Swaps in a nanobody against a uracil-DNA glycosylase-like protein

The target was a uracil-DNA glycosylase-like domain-containing protein, with this sequence: MIRYRYKKPVILFVGINPHPGSFNRRVPFSNNKLFWYLLSEAGLIKEKREELRDDKTLERVYKEKFNTVYELGFVNIIDRPTRDITGIKKHEELPGRKKISRIIKAEMPKVVCFIGKVTYEKYAGSKDFSFGWQENIGASKVFVMHFPLRGEALIRVRELQEIKRTIQSL

The starting binder was a 118-residue nanobody: QVQLVESGGGLVRPGGSLRLSCAASGSTIEYYYMGWYRQAPGKQRELVARISYVDDTNYADSVKGRFTISRDNAKNAVYLQMNSLKPEDTAVYYCNAYRLRRDAPQYWGQGTQVTVSS

This is the structural model for those sequences.
Amino acid sequence: MIRYRYKKPVILFVGINPHPGSFNRRVPFSNNKLFWYLLSEAGLIKEKREELRDDKTLERVYKEKFNTVYELGFVNIIDRPTRDITGIKKHEELPGRKKISRIIKAEMPKVVCFIGKVTYEKYAGSKDFSFGWQENIGASKVFVMHFPLRGEALIRVRELQEIKRTIQSL
Amino acid sequence: QVQLVESGGGLVRPGGSLRLSCAASGSTIEYYYMGWYRQAPGKQRELVARISYVDDTNYADSVKGRFTISRDNAKNAVYLQMNSLKPEDTAVYYCNAYRLRRDAPQYWGQGTQVTVSS
């Protein structure tokens, strides 16, 4: 299982649920590491793609630097692993909505970034939104980014860079 | 705990250059945001430049293109190269170290005077 790390993050990333490969490695997005490569390319972490490709290095970065050094956080709405979103059961997200809301209230990130439209849809209970900035949750700004494992990498890097500019301007 | 000591200030004529240094001790600055602020008499302290731990930079509009912030983690130091100086740049310049995390302490030096005058 994944031990989530989210103490006082500047950016709290919210995912939907883990892939079985990431669950078994105990590191978010470690089955397909593209999310980590995007963080590197956007300048949110110092490690380069070549370093992050190694599972032991990625595990060490997540365990030792992700939250404490890079001031990032990660939590999934649903802890149960599935290969894709079609394996998620009806209403399975409801406990996670409460969990995420409590974490946001307690940890007060500057930005909450929902990874993918389905993630924000499951959290908010609405499909009536677009990618990008949303209404705040308390004092936290809210962003919905494109899911990292498909589509153009440049779009995802630009989204992460926009978030980065926002947290750095404060 | 981080202690910061600025140096390199002085008197310079308009159009001149100065290089400010900020020597850090007590802890490495490798993962800190570092900044230069300035305060002229009777004015509020204002951001001049900042640099992240991945060397992203941000500049006040009034100094963009004239000033360059840099860091040297091996020397535990931060610099401000100031070119094309104007009388309006006259101020005490402060070095600053911080993290973005809520409730993290900020560290400040005692400042160095820069005077741009005919």
């Amino acid at each position: 299982m994944i031990r989530y790390r989210y103490k006082k993050p500047v950016i709290l990333f919210v995912g939907i649920n883990p892939h079985p490969g990431s669950f078994n490695r105990r590191v978010p997005f470690s089955n397909n590491k593209l999310f980590w490569y995007l963080l590197s390319e956007a300048g949110l972490i110092k490690e380069k793609r070549e370093e992050l490709r190694d599972d032991k290095t990625l595990e060490r970065v997540y365990k030792e630097k992700f939250n404490t050094v890079y001031e990032l956080g990660f939590v999934n709405i649903i802890d149960r692993p599935t290969r894709d979103i079609t394996g998620i059961k009806k209403h399975e997200e409801l406990p996670g909505r409460k969990k995420i809301s409590r974490i946001i209230k307690a940890e007060m990130p500057k930005v909450v970034c929902f990874i993918g439209k389905v993630t924000y849809e499951k959290y908010a209970g609405s499909k009536d939104f677009s990618f990008g900035w949303q209404e705040n949750i308390g004092a936290s700004k809210v962003f919905v980014m494109h899911f990292p494992l498909r589509g153009e990498a440049l779009i995802r890097v630009r989204e992460l860079q926009e978030i980065k500019r926002t947290i750095q301007s404060l | 705990q981080v202690q910061l000591v600025e140096s390199g200030g002085g008197l310079v004529r308009p159009g001149g250059s100065l290089r400010l240094s900020c020597a850090a001790s007590g802890s490495t600055i490798e993962y800190y945001y570092m900044g230069w602020y300035r305060q002229a008499p009777g004015k509020q302290r204002e951001l001049v430049a900042r640099i992240s731990y991945v060397d992203d930079t941000n500049y006040a509009d009034s100094v963009k293109g004239r000033f360059t912030i840099s860091r040297d983690n091996a020397k535990n130091a931060v610099y401000l190269q100031m070119n094309s100086l104007k009388p309006e740049d006259t101020a005490v310049y402060y070095c600053n170290a911080y993290r973005l995390r809520r409730d993290a302490p900020q560290y400040w030096g005692q400042g160095t005077q820069v005077t741009v005058s005919s």

The site on the target combined loop residues, including K8 to V10, G43, L44, K46, E71 and M108 to K110, with helical residues such as K65, V69, Y70, K164, I167 and Q168. Numbering ran sequentially along each chain, without an antibody scheme. All structures and binding changes here were computed predictions, and none was measured. Each variant carried one or more swaps in the best binder so far, called the reference, and was compared with it.

1. R99K+A104G gave a binder predicted to be tighter than the starting design. In the binder's CDR3, R99 had hydrogen-bonded to the backbone of target T68 and V69 and formed a salt bridge with target E71. K99 kept the V69 bond and still lay against E71, without the salt bridge. Binder position 104 made no lasting contact as either residue. Elsewhere, binder Y53 settled against target L44, and binder R102 reached target K110 and the backbone of A139. The loop may have seated more comfortably, but neither swap could be credited alone. Both were carried forward.

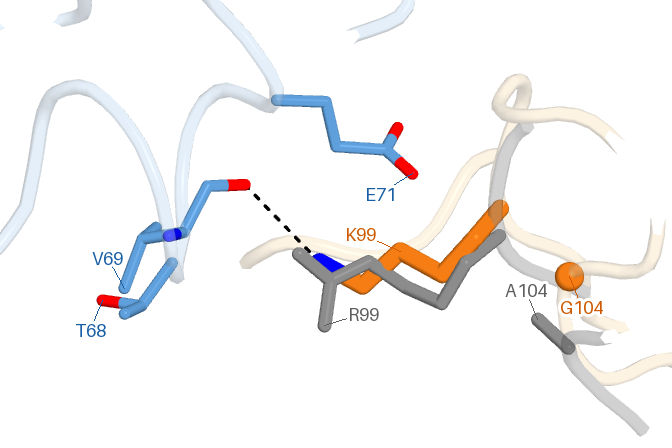
R99K+A104G near target T68, V69 and E71, with old side chains in gray, new ones in orange and target residues in blue. Only one of the repeated predictions is pictured each time, with dashes for its possible hydrogen bonds; the discussion ignores those that don't recur across predictions.

2. Predicted binding after E30S+K99R was much weaker. Binder E30, in CDR1, had formed a salt bridge with target K46, whereas serine offered only a backbone hydrogen bond. The restored binder R99 regained its original contacts, and binder Y53 lost its packing against target L44. Removing the charge pair was a plausible cost, though it could not be separated from the return to arginine. The reference stayed.

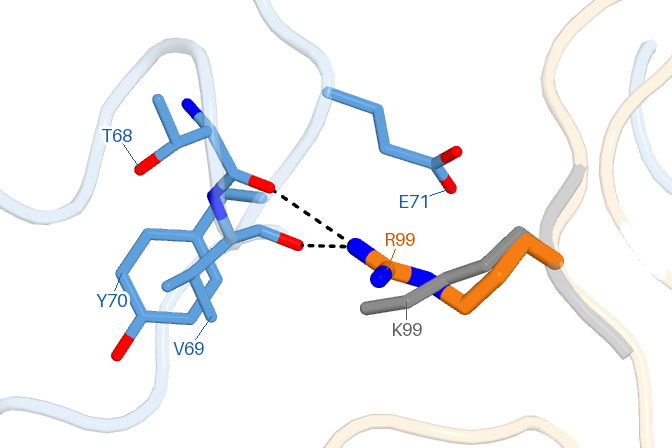
K99R beside target T68, V69, Y70 and E71.

3. The computed verdict on V54F+R101S was reduced binding. In CDR2, phenylalanine extended the valine's contacts with target G43 and K46 to L44, I45 and Y70, but the neighboring binder Y53 lost its hold on L44. In CDR3, serine still hydrogen-bonded to target E71, yet gave up the arginine's salt bridge there and its bonds to the backbone of target K8 and N67. Either crowding in CDR2 or the missing arginine could have been responsible. Neither swap was kept.

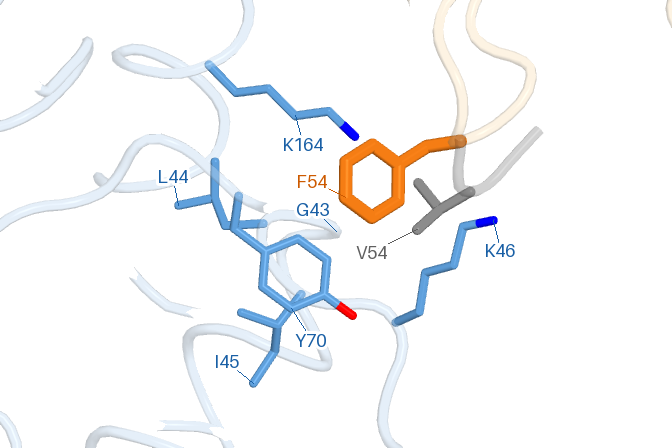
V54F among target G43, L44, I45, K46 and Y70.

4. With R102T in place, the binder was expected to bind the target worse. This CDR3 arginine had rested against target M108 and K110 and hydrogen-bonded to the backbone of M108 and A139. Threonine retained only the M108 bond, and binder Y53 also lost its packing on target L44. A short side chain probably could not span the two target loops as arginine had. R102 was retained.

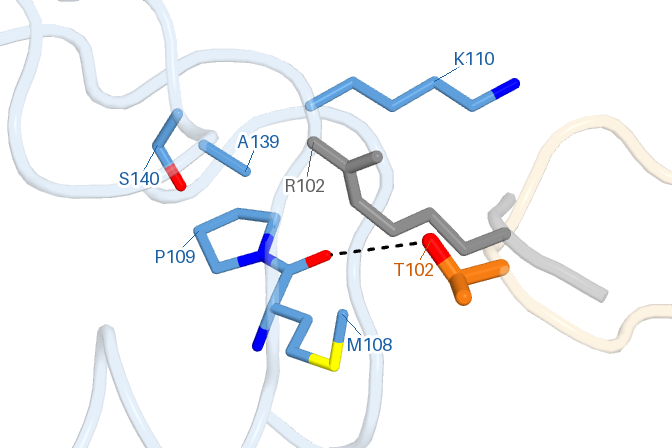
R102T with target M108, P109, K110, A139 and S140.

5. The binder with Y33H+L100M was predicted to bind far less avidly than the reference. Binder Y33, in CDR1, had leaned on target Q168, while histidine only grazed target E71. In CDR3, methionine reproduced the leucine's backbone bonds to target E71 and K110 and its packing against I167, although binder R102 lost contacts with target M108 and K110. The missing tyrosine contact was one possible cause, but the paired swaps left that unresolved. Both were dropped.

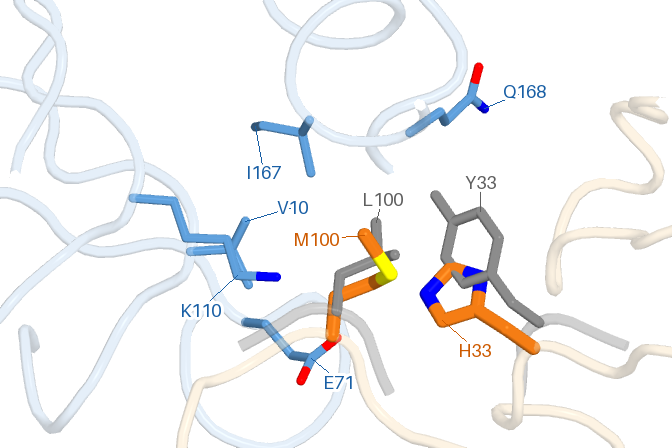
Y33H+L100M near target V10, E71, K110, I167 and Q168.

6. According to the prediction, the S52P variant bound far worse than the reference. Serine and proline alike only brushed target Q168, so direct contacts did not explain the result. Next door in CDR2, however, binder Y53 lost both its hydrogen bond and its packing with target L44, and binder Y31 left target Y70. Proline's restricted backbone may have reshaped the loop. A new salt bridge from binder D55 to target K164 did not compensate, and S52 stayed.

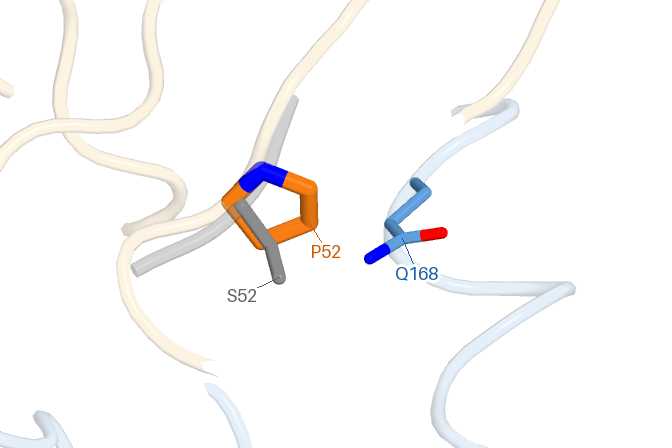
S52P beside target Q168.

7. Y31D+R102S gave a binder modelled as much looser than the reference. Binder Y31, in CDR1, had nestled against target K46, V69 and Y70 while hydrogen-bonding to K65. Aspartate touched only V69. Serine at binder position 102 held none of the arginine's contacts, and binder E30 and Y53 lost their links to target K46 and L44, respectively. With two patches stripped at once, the damage could not be divided between the swaps. The reference stood.

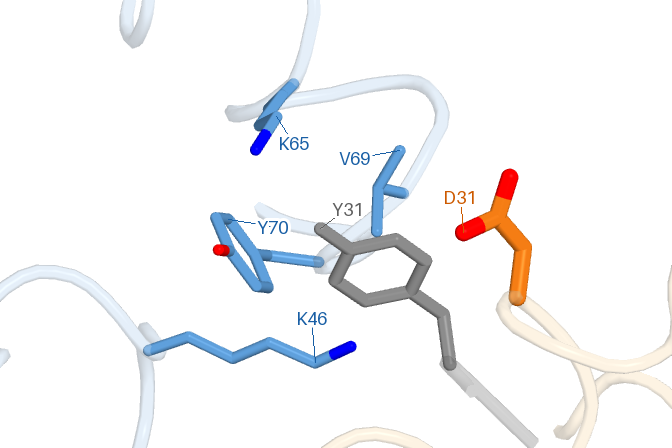
Y31D with target K46, K65, V69 and Y70.

8. Computed binding after R101H was much weaker. The CDR3 arginine had held target E71 through packing, a backbone hydrogen bond and a salt bridge. Histidine instead lay against target K8, P9 and M108 and bonded to the backbone of E107 and M108. Binder D103 gained a salt bridge with target K8, but binder Y31 and Y53 both lost contacts. The shorter, mostly neutral histidine seemed unable to anchor the loop at E71, perhaps shifting the whole binder. The swap was discarded.

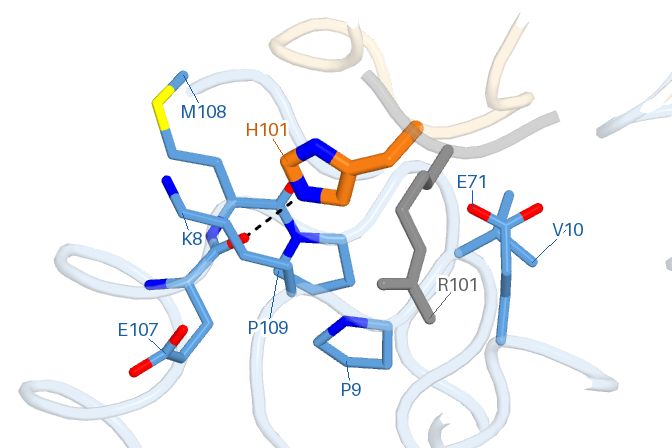
R101H among target K8, P9, E71, E107 and M108.

9. The predicted verdict on L100P was improved binding. In CDR3, proline kept the backbone hydrogen bond to target K110 and packed against target V10 in place of I167. It lost the bond to target E71, consistent with its lack of a backbone NH. The contacts alone did not explain the gain, though the ring may have held the loop in a shape suited to the site. This variant became the reference.

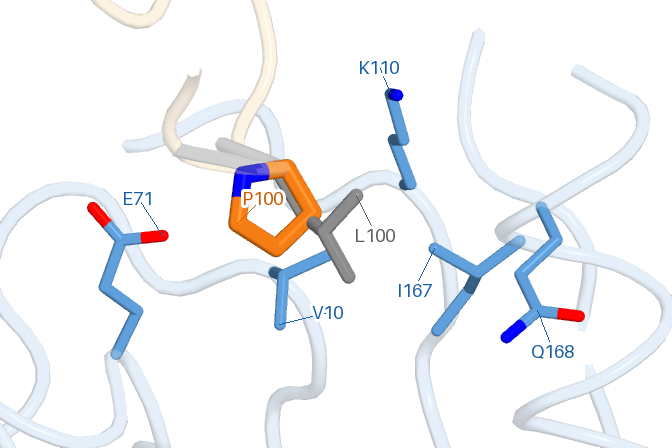
L100P near target V10, E71, K110 and I167.

10. With Y31D+Y98G in place, the binder was expected to bind far worse. It could not be placed reliably on the target, so no new contacts could be read. The first swap removed the ring that had engaged target K46, K65, V69 and Y70. Binder Y98, in CDR3, had made no persistent target contact, although it might have supported the loop. Neither swap was carried forward.

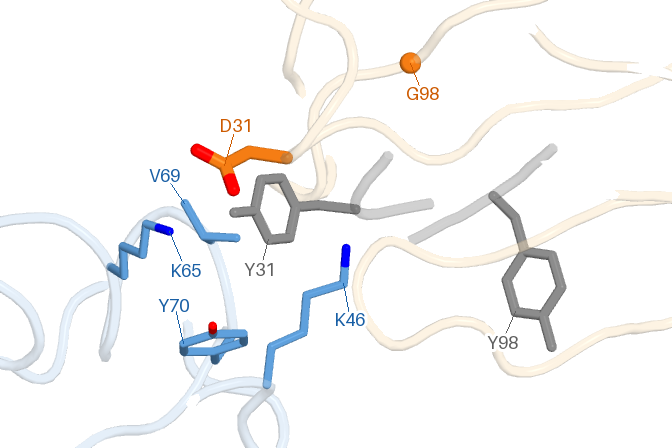
Y31D+Y98G with target K46, K65, V69 and Y70.

11. The binder with Y31D alone was predicted to bind far less avidly than the reference. Again no dependable binding arrangement emerged, so this swap was sufficient for a large loss. Aspartate might have seemed a match for target K46 and K65, but the patch apparently needed the tyrosine's broad surface against V69 and Y70 more than a negative charge. Y31 was retained.

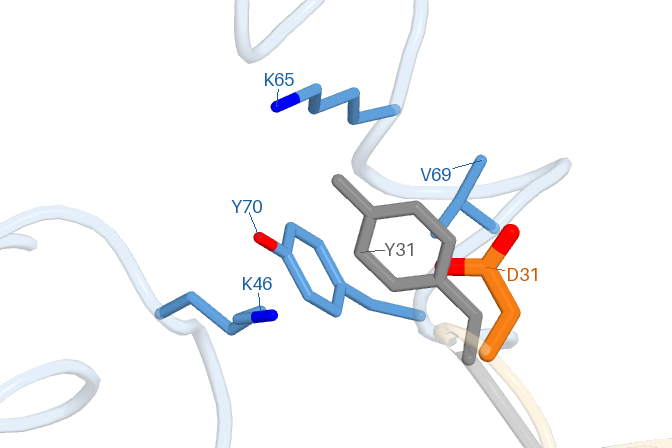
Y31D laid onto the earlier design's pose, beside target K46, K65, V69 and Y70.

12. According to the prediction, the E30W+Y53W variant bound far worse than the reference. Binder E30 had paired with target K46, and binder Y53 had fitted against target L44 and Y70 while bonding to the L44 backbone. The variant's placement was too uncertain to assign contacts. Loss of the charge, loss of the hydroxyl or the bulk of two tryptophans could each have contributed. The reference stayed.

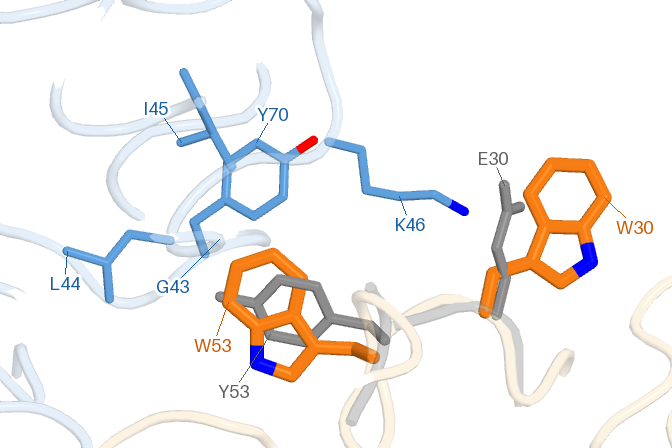
E30W+Y53W laid onto the earlier design's pose, near target G43, L44, I45, K46 and Y70.

13. P100N gave a binder predicted to be much looser than the reference. The CDR3 proline had sat against target V10, and the asparagine variant found no trustworthy position on the target. Leucine, methionine and proline had all met nonpolar target residues here, V10 or I167. A polar side chain probably suited that surface poorly, and the proline's rigidity was gone too. P100 was kept.

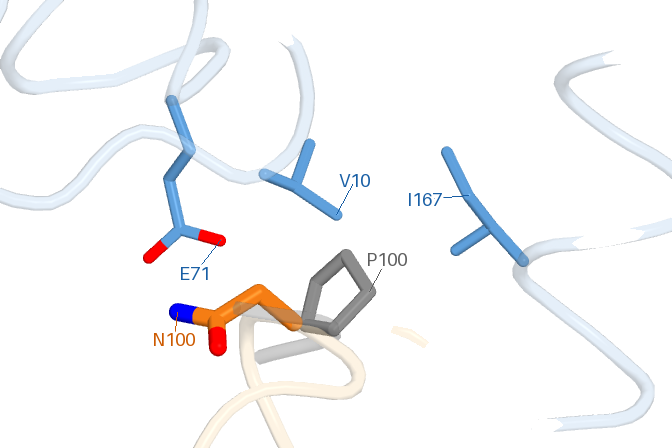
P100N laid onto the earlier design's pose, with target V10, E71 and I167.

14. Modelled binding after V54A was about the same. The CDR2 valine had touched target G43 and K46, and alanine kept only G43. The extra contact therefore appeared to contribute little, in keeping with the earlier phenylalanine variant, where wider contact had come without a net gain. The reference kept V54.

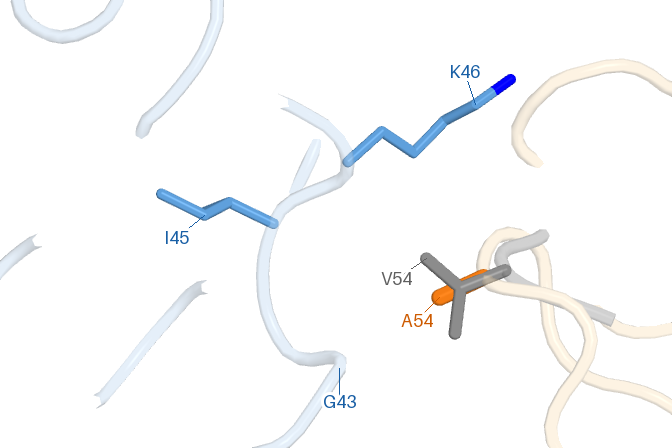
V54A beside target G43, I45 and K46.

15. The computed verdict on R50N was improved binding. In the reference, this CDR2 arginine had scarcely reached target Q168. Asparagine packed against Q168 and hydrogen-bonded to both its side chain and its backbone. Binder D56 and N58 also gained contacts with Q168, and binder E30 added a backbone bond to target K46. The compact amide probably let CDR2 close around the glutamine. Binder Y53 lost its packing on target L44, suggesting that this contact alone had not decided the earlier losses. The swap was kept.

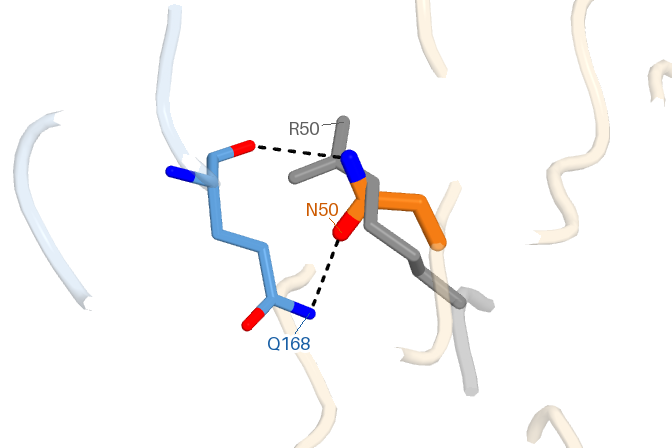
R50N beside target Q168.

The best design overall carried R50N+R99K+L100P+A104G. It was predicted to bind far better than the start, with a confidently modelled interface.

Its sequence was: QVQLVESGGGLVRPGGSLRLSCAASGSTIEYYYMGWYRQAPGKQRELVANISYVDDTNYADSVKGRFTISRDNAKNAVYLQMNSLKPEDTAVYYCNAYKPRRDGPQYWGQGTQVTVSS

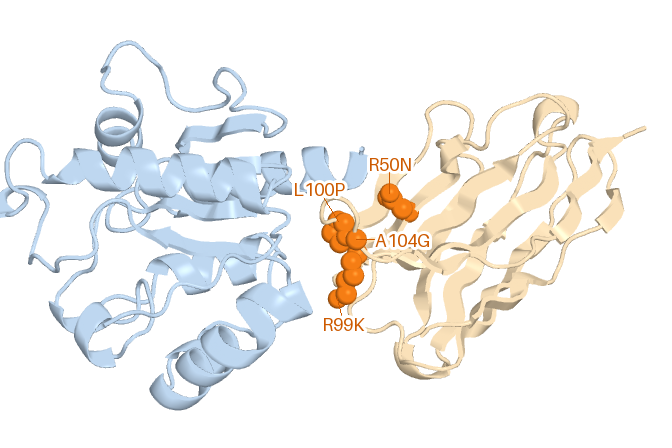
The whole final complex, with the target in pale blue, the binder in pale orange and side chains that differ from the start as orange spheres.

Against this target, the predictions favored a tyrosine at binder position 31 to cover target K46, K65, V69 and Y70. Beside it they favored an acidic E30 for target K46 and a tyrosine at 53 for the target L44 backbone, though those two were changed only in pairs. Target Q168 was best served by a small amide at binder position 50, surrounded by binder Y33, D56 and N58, with D56 also pairing with target K164. In CDR3, they favored proline at 100 against target V10 and I167, arginine at 101 for target E71, and arginine at 102 for the target backbone around M108 and A139. Binder K99 and G104 were supported only as a pair, and position 54 tolerated a smaller side chain. The changes to avoid, on these predictions, were aspartate at binder position 31, proline at 52, asparagine at 100, shorter side chains at 101 or 102, and tryptophans together at 30 and 53.